Nanobody mutations against a bacterial rhodanese domain-containing protein

The target was a bacterial rhodanese domain-containing protein.

Target sequence: MEPTIICDELFMRLGDEDVLVLDCRDAMDWERFEIHIPGALRMTASEIARDLGMLPDDELIVLCGTTQDCADIRRICRVLRLRGRNAVCLAGGLHAWVTGGYPTERHARAPSHAHR

Starting nanobody sequence: EVQLVESGGGLVQPGGSLRLSCAASGFLFFRSAMSWVRQAPGKGLEWIGRIDQDGTTDYNPSLKSLVTISRDNSKNTLYLQMNSLRAEDTATYYCARNKAGRRRGYYGPEDLAYWGQGTTVTVSS

Folding the sequences together gives this model.
Amino acid sequence: MEPTIICDELFMRLGDEDVLVLDCRDAMDWERFEIHIPGALRMTASEIARDLGMLPDDELIVLCGTTQDCADIRRICRVLRLRGRNAVCLAGGLHAWVTGGYPTERHARAPSHAHR
Amino acid sequence: EVQLVESGGGLVQPGGSLRLSCAASGFLFFRSAMSWVRQAPGKGLEWIGRIDQDGTTDYNPSLKSLVTISRDNSKNTLYLQMNSLRAEDTATYYCARNKAGRRRGYYGPEDLAYWGQGTTVTVSS
């Protein structure tokens, strides 16, 4: 089984220079639910697989899916660990984070002046 | 593969100015703190300064008036501007990625990763 981090532990580590949160939700879930964990970098599972060498080897990498049960998240965590990254999955994913009342950020918005 | 490639070195007269560049690839430059370090012939490493991902700088106090570090994340490039150069500024200049952590101020070699090959600056009349 892939290692996990619980929301409380991630919350205590938010903003640390040695923690990288990757939001790995598929495009539908990302677009439909327009919030994410503060500071998270958006990278789909296919982007992680393509650009894996770019990811740091001296940080904790936390993978955030919609829930923990997404097979793509477990697969990507395994791939990252086989490639020497310190990767873990967020237990319960974004669902647990939001349900637990932890802070969130909204996705960047297109400039509204083009519609006003 | 991580690469850091310094350029812009060369011969410059005393009192002159020079801008060095460090082209980065193979890592997430935009979220990395970066440093410049130099080594004069026959001397140890001397840390010049650091720039954080948000552009905040921290300089070696003895060099602070002579140097400016900047970055352009859209070009994955780190810069070192040097002014009023003197013979004692003759050195090989390196860029490096700061290891992840919360330290600021002076950094030794153990705090830096992904060293470039260096570019040589010679200040001579």
């Amino acid at each position: 089984m892939e290692p996990t981090i619980i929301c409380d532990e991630l919350f205590m580590r938010l903003g640390d220079e040695d923690v990288l949160v990757l939001d790995c939700r598929d495009a539908m879930d990302w677009e439909r639910f327009e919030i994410h964990i503060p500071g998270a970098l958006r990278m789909t599972a296919s982007e992680i697989a393509r650009d894996l060498g770019m990811l740091p080897d001296d940080e904790l990498i936390v993978l955030c899916g919609t829930t923990q049960d997404c097979a793509d998240i477990r697969r990507i965590c395994r791939v990252l660990r086989l490639r020497g990254r310190n990767a873990v999955c967020l237990a319960g994913g974004l669902h647990a984070w939001v349900t637990g009342g932890y802070p969130t950020e909204r996705h960047a918005r297109a400039p509204s002046h083009a519609h006003r | 593969e991580v690469q850091l490639v310094e350029s812009g070195g060369g011969l410059v007269q005393p009192g002159g100015s020079l801008r060095l560049s460090c082209a980065a690839s193979g890592f997430l430059f935009f979220r990395s703190a970066m440093s410049w370090v130099r080594q004069a012939p026959g001397k140890g490493l001397e840390w010049i300064g650091r720039i954080d991902q948000d552009g905040t700088t921290d300089y070696n106090p003895s060099l602070k008036s002579l140097v400016t570090i900047s970055r352009d994340n859209s070009k994955n490039t780190l810069y070192l501007q040097m002014n009023s150069l003197r013979a004692e500024d003759t050195a090989t200049y390196y860029c490096a990625r700061n290891k992840a952590g919360r330290r600021r101020g002076y950094y030794g070699p153990e705090d830096l990763a992904y060293w470039g090959q260096g570019t040589t600056v010679t200040v001579s009349s």

Every structure and outcome here reflects a computer prediction of the interface rather than a laboratory measurement.

1. The first mutant was Phe27Val/Arg97Tyr/Ala100Lys/Arg102Gln. In the starting nanobody, the initial reference, Phe27 of CDR1 grazed target Met54. In CDR3, Arg97 formed a salt bridge with target Asp58, while Ala100 rested against target Asp18 and Glu59 and hydrogen-bonded to Asp58 through its backbone. Arg102 lay against target Asp16, near the like-charged Arg13. The mutant ranked far worse and could not be placed reliably on the target. Losing the Arg97 salt bridge may have contributed, but the four mutations could not be separated.

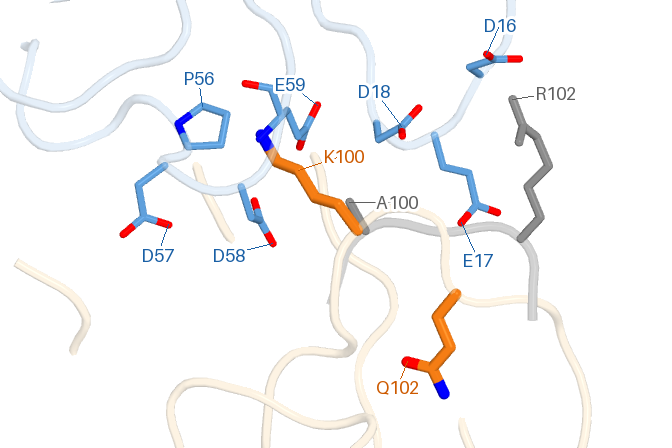
Ala100Lys and Arg102Gln are overlaid on the reference pose near target Asp16 to Asp18 and Pro56 to Glu59, with old side chains gray, new ones orange and target residues blue. Here and below, any dashes link polar atoms that lie close in one sampled model; the text follows the consensus of the predictions, so the two can differ.

2. Gly101Trp put a large aromatic ring on a CDR3 residue that had only brushed target Glu17. Binding was predicted to be much weaker, and no dependable pose emerged. A rigid, largely nonpolar ring may have suited this acidic target loop poorly.

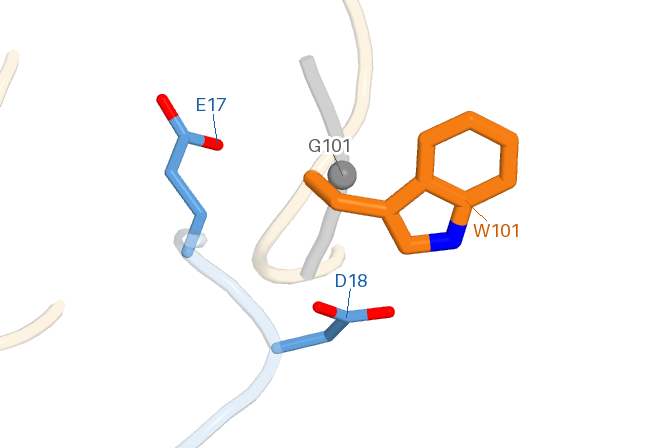
Gly101Trp is overlaid on the reference pose beside target Glu17 and Asp18.

3. Gln53Arg changed a CDR2 residue that had no lasting contact with the target. This mutant was superior by the score and became the reference. Arg53 lay against target Glu17 and hydrogen-bonded to its backbone. Arginine's longer reach and positive charge probably helped it engage an acidic loop that glutamine had missed.

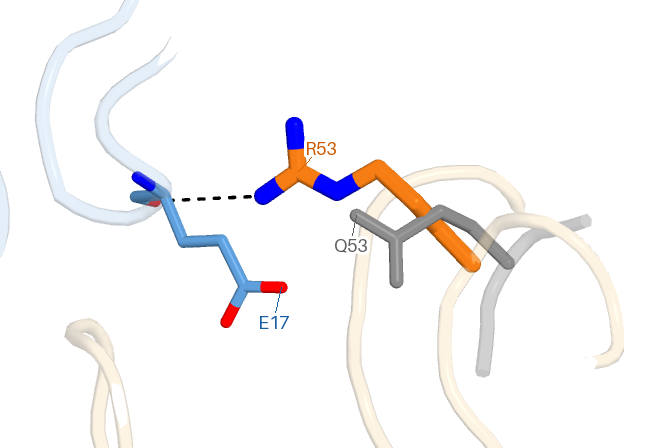
Gln53Arg is shown with target Glu17.

4. Arg53Tyr exchanged that arginine, with its packing and hydrogen bond at target Glu17, for an aromatic residue. The mutation was predicted to diminish binding greatly. The nanobody had no reliable placement, suggesting that a ring and hydroxyl could not stand in for a flexible, charged hydrogen-bond donor.

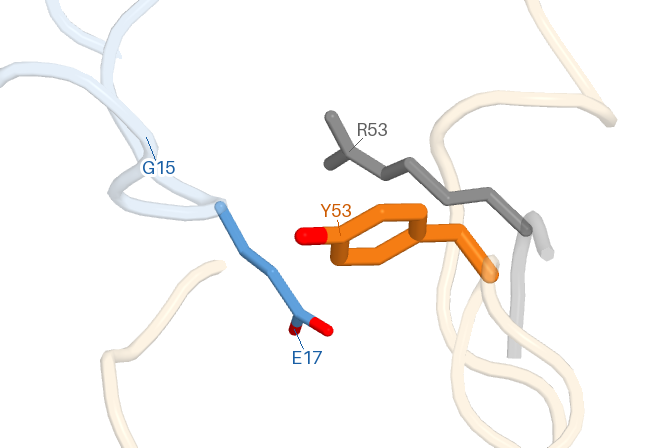
Arg53Tyr is shown with target Gly15 and Glu17.

5. Gly26Ser/Arg50Phe/Arg97Glu/Gly101Asp altered all three CDRs. Gly26 had lightly touched target Gly53 and Met54, and Gly101 had grazed target Glu17 and Asp18. Arg50 and Arg97 had formed salt bridges with target Glu17 and Asp58, respectively. The combination was far inferior by the score and gave no trustworthy pose. Removing two positive charges and adding two negative ones likely caused repulsion from the acidic surface, although no single mutation could be blamed.

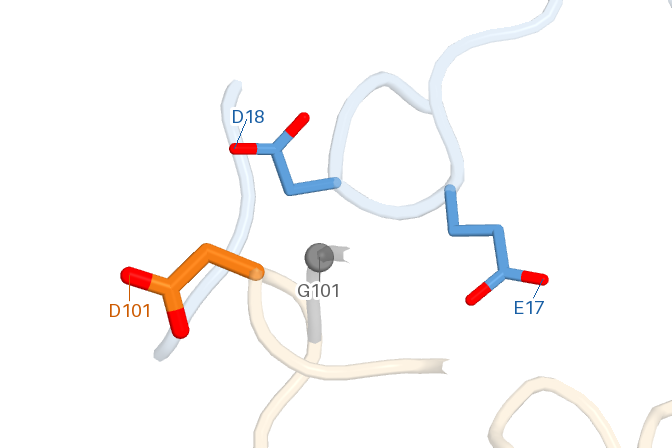
Gly101Asp is overlaid on the reference pose near target Glu17 and Asp18.

6. Next came Arg53Lys/Asn98Asp/Ala100Lys/Gly101Arg. In the reference, Arg53 held target Glu17 and Asn98 had no steady partner. Ala100 touched target Asp18, Asp58 and Glu59, while Gly101 skimmed target Glu17 and Asp18. The mutant ranked worse. Neither Lys53 nor Asp98 kept a steady contact, and Arg101 only brushed Glu17. Lys100 lay against Glu17, Asp18 and Glu59 and formed a salt bridge with Glu59, but lacked the backbone bond to Asp58. The new ion pair apparently did not offset the losses.

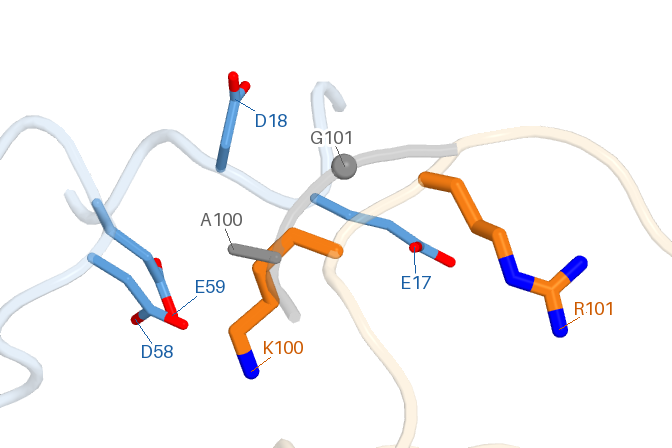
Ala100Lys and Gly101Arg are shown with target Glu17, Asp18, Asp58 and Glu59.

7. Arg53Lys alone kept the positive charge at the position that had bonded to the backbone of target Glu17. The mutant was predicted to bind more weakly. Lys53 again found no stable contact, so this mutation might have accounted for the previous result. Charge alone seemed insufficient: arginine's flat guanidinium group offers more hydrogen-bond donors and a broader packing surface than lysine's amine.

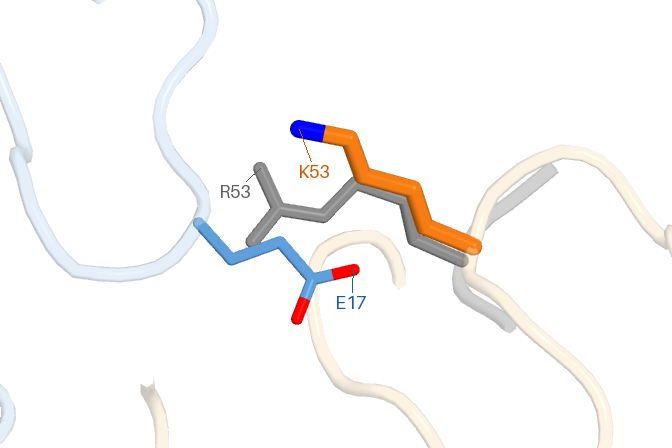
Arg53Lys is shown beside target Glu17.

8. Phe27Glu placed an acid in CDR1, where phenylalanine had made only glancing contact with target Met54. It ranked far worse, with no convincing pose. So faint a contact did not explain so large an effect. Phe27 may have supported the loop's shape, or the added negative charge may have been unfavorable near an acidic target site.

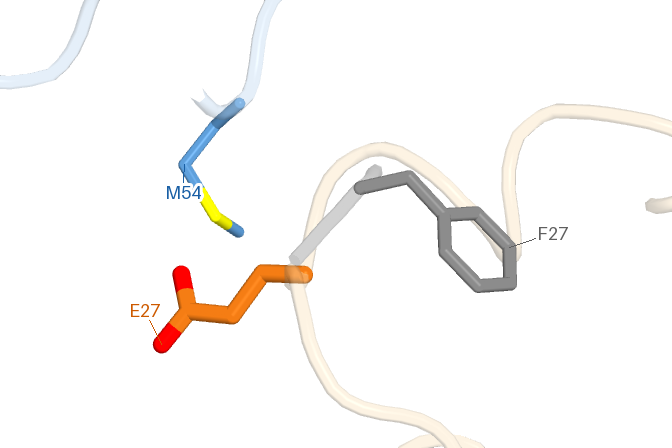
Phe27Glu is overlaid on the reference pose next to target Met54.

9. Ala100Tyr enlarged the small CDR3 residue that sat against target Asp18 and Glu59 and bonded through its backbone to Asp58. Predicted binding fell sharply, and the complex could not be modelled with confidence. Flexible lysine had been accommodated here in mutant 6, so the difficulty was plausibly the stiff, broad ring rather than length alone.

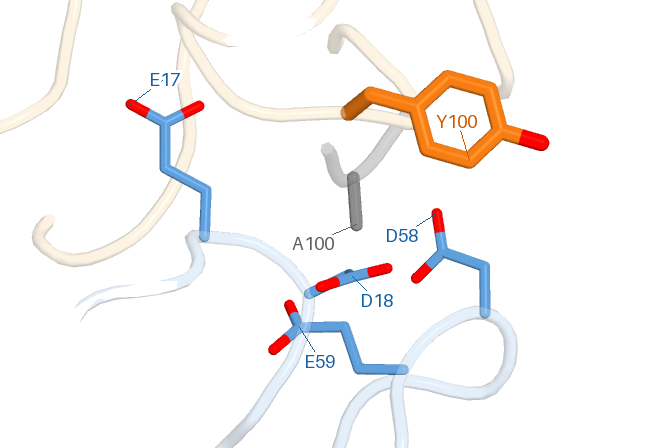
Ala100Tyr is overlaid on the reference pose among target Glu17, Asp18, Asp58 and Glu59.

10. Arg31Asp reversed a charge in CDR1. Arg31 had formed a salt bridge with target Glu59, leaned on Leu20 and hydrogen-bonded to the backbone of Val19. By the score, the mutant was inferior. Asp31 sat near the like-charged Glu59 and the pose shifted, with loss of the hydrogen bonds from binder Arg53 to target Glu17 and from binder Tyr114 to target Asp57. Local repulsion seemed to have disturbed the wider interface.

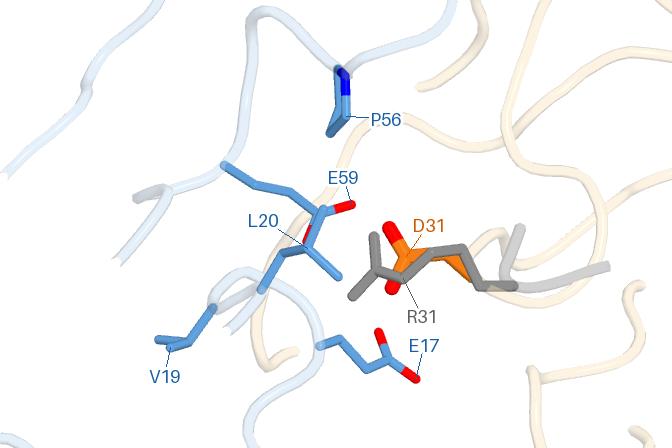
Arg31Asp is shown with target Glu17, Val19, Leu20, Pro56 and Glu59.

11. Leu28Trp enlarged a CDR1 side chain that had rested on target Met54. The mutation was predicted to boost binding and joined Arg53 in the new reference. Trp28 spread across target Leu20, Leu41, Met43, Met54 and Leu55, and binder Arg97 gained a salt bridge with target Asp57. The broad indole ring probably covered a hydrophobic patch whose edge was all that leucine had reached.

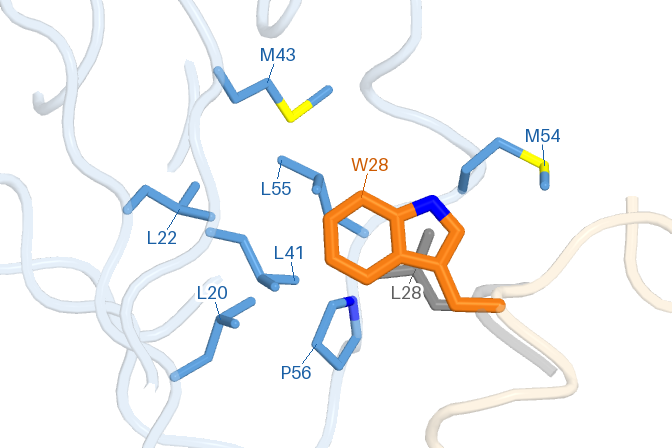
Leu28Trp is shown with target Leu20, Leu22, Leu41, Met43, Met54, Leu55 and Pro56.

12. Gly101Arg added a long, positive side chain where glycine had skimmed target Glu17 and Asp18. The ranking was essentially unchanged, and the reference was kept. Arg101 made backbone-to-backbone hydrogen bonds with both residues, but these brought no evident gain. The position could evidently take a large residue, so size alone was unlikely to explain the Gly101Trp result.

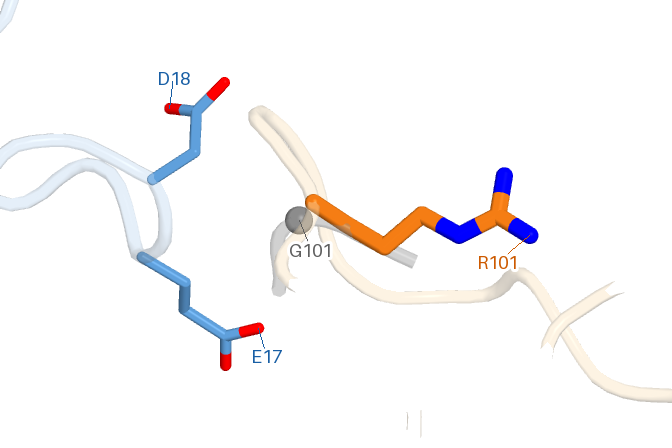
Gly101Arg is shown with target Glu17 and Asp18.

13. Arg31Tyr put a neutral aromatic residue in place of the arginine that engaged target Val19, Leu20 and Glu59. Much weaker binding was predicted, and no reliable pose was found. Together with Arg31Asp, this suggested that the site favored a positive partner for Glu59. The contacts did not reveal why tyrosine cost more than aspartate had in the earlier reference.

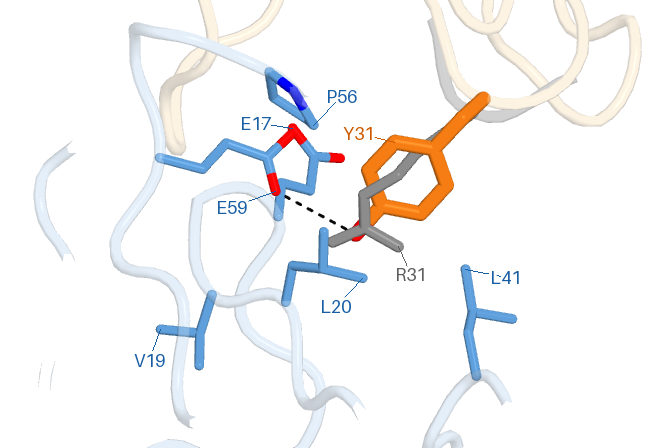
Arg31Tyr is shown with target Glu17, Val19, Leu20, Leu41, Pro56 and Glu59.

14. Arg53Lys recurred, now alongside Trp28, in a reference whose Arg53 still lay against target Glu17 and bonded to its backbone. The mutant ranked worse. Lysine once more made no persistent contact, implying that better hydrophobic packing in CDR1 had not made this arginine dispensable.

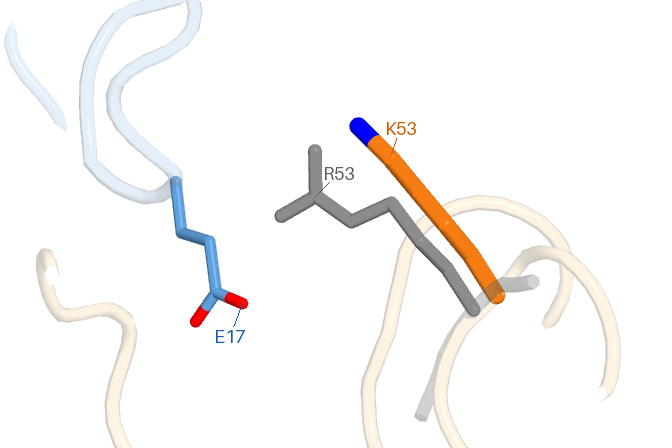
Arg53Lys is shown next to target Glu17.

15. Asn98Pro introduced a backbone-constraining residue into CDR3, where asparagine had just grazed target Asp58. The mutant was about level by the score and was not carried forward. Pro98 had no steady target contact. Binder Tyr107 gained a hydrogen bond to target Glu17, but Arg97 and Tyr114 lost their bonds to target Asp57, and Ala100 no longer rested on target Glu59. Proline may have rearranged the loop so that gains and losses roughly cancelled.

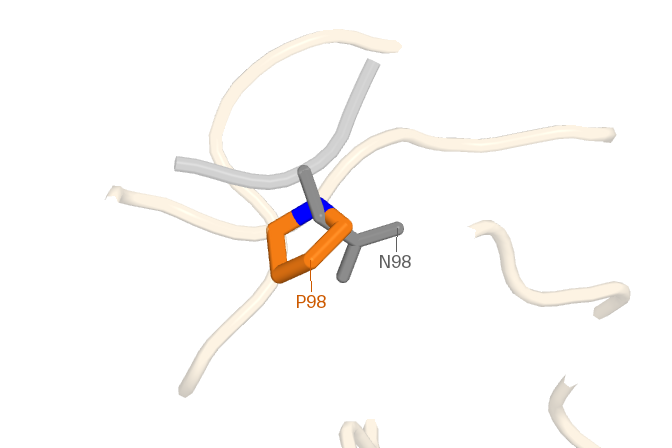
Asn98Pro is shown with no target residue near enough to be drawn.

16. Phe27Met/Gly101Arg/Arg103Gly/Ala113Leu combined one CDR1 mutation with three in CDR3. Phe27 had brushed target Met54, Gly101 had skimmed target Glu17 and Asp18, and neither Arg103 nor Ala113 had a steady partner. The mutant was predicted to bind more tightly and became the reference. Met27 still only grazed Met54. Arg101 lay against Glu17, formed a salt bridge with it, and used its own backbone to hydrogen-bond to Glu17 and to the backbone of Asp18. The Gly103 backbone also bonded to Asp18, and Leu113 settled against target Asp58. Elsewhere in the binder, Arg53 gained a salt bridge with Glu17, Ala100 reached that same residue, and Lys99 met Asp58. Since Gly101Arg alone had made little difference, the gain presumably needed at least one of the other mutations. Glycine at 103 might have let CDR3 fit the acidic loop more closely, but no mutant isolated that effect.

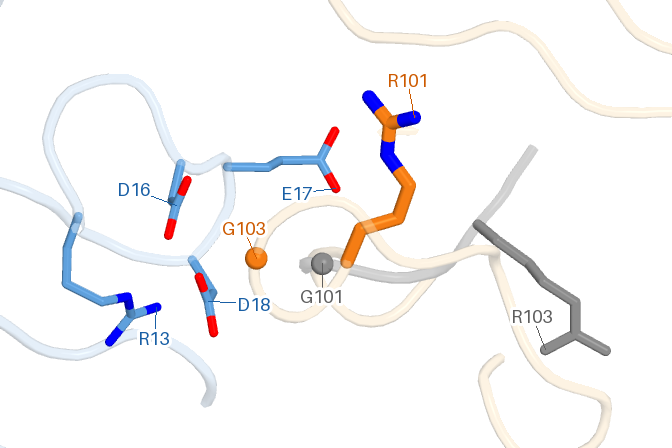
Gly101Arg and Arg103Gly are shown with target Arg13, Asp16, Glu17 and Asp18.

Mutant 16 was the best design overall, carrying Phe27Met/Leu28Trp/Gln53Arg/Gly101Arg/Arg103Gly/Ala113Leu. It ranked far better than the starting nanobody, and its interface was predicted with moderate confidence.

Final nanobody sequence: EVQLVESGGGLVQPGGSLRLSCAASGMWFFRSAMSWVRQAPGKGLEWIGRIDRDGTTDYNPSLKSLVTISRDNSKNTLYLQMNSLRAEDTATYYCARNKARRGRGYYGPEDLLYWGQGTTVTVSS

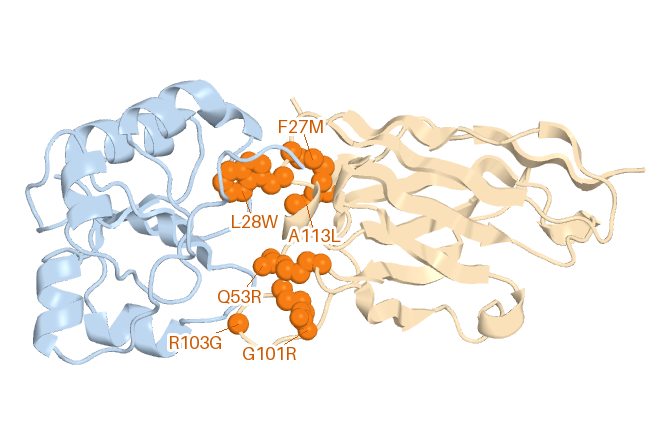
The whole final complex is shown with the target pale blue, the binder pale orange and the side chains that differ from the start as orange spheres.

Against this target, the predictions favored a binder that covered one hydrophobic patch and met two acidic loops with arginines. The patch, formed by target Leu20, Leu41, Met43 and Met54 to Pro56, suited a large aromatic side chain, tryptophan, at binder position 28. Among the arginines, Arg31 paired with target Glu59, Arg53 and Arg101 with target Glu17, and Arg97 with target Asp57 and Asp58. Single mutations supported the choices at 28, 31 and 53, whereas Arg97 was only ever changed alongside other residues.

The favored CDR3 also kept a small Ala100 and offered backbone hydrogen bonds from positions 100, 101 and 103, while Tyr107 and Tyr114 bonded to target Glu17 and Asp57, respectively. Met27, Arg101, Gly103 and Leu113 were supported only as a group. The predictions disfavored acidic residues at binder positions 27 and 31, tyrosine at 31, 53 or 100, tryptophan at 101, and even the seemingly conservative exchange of Arg53 for lysine.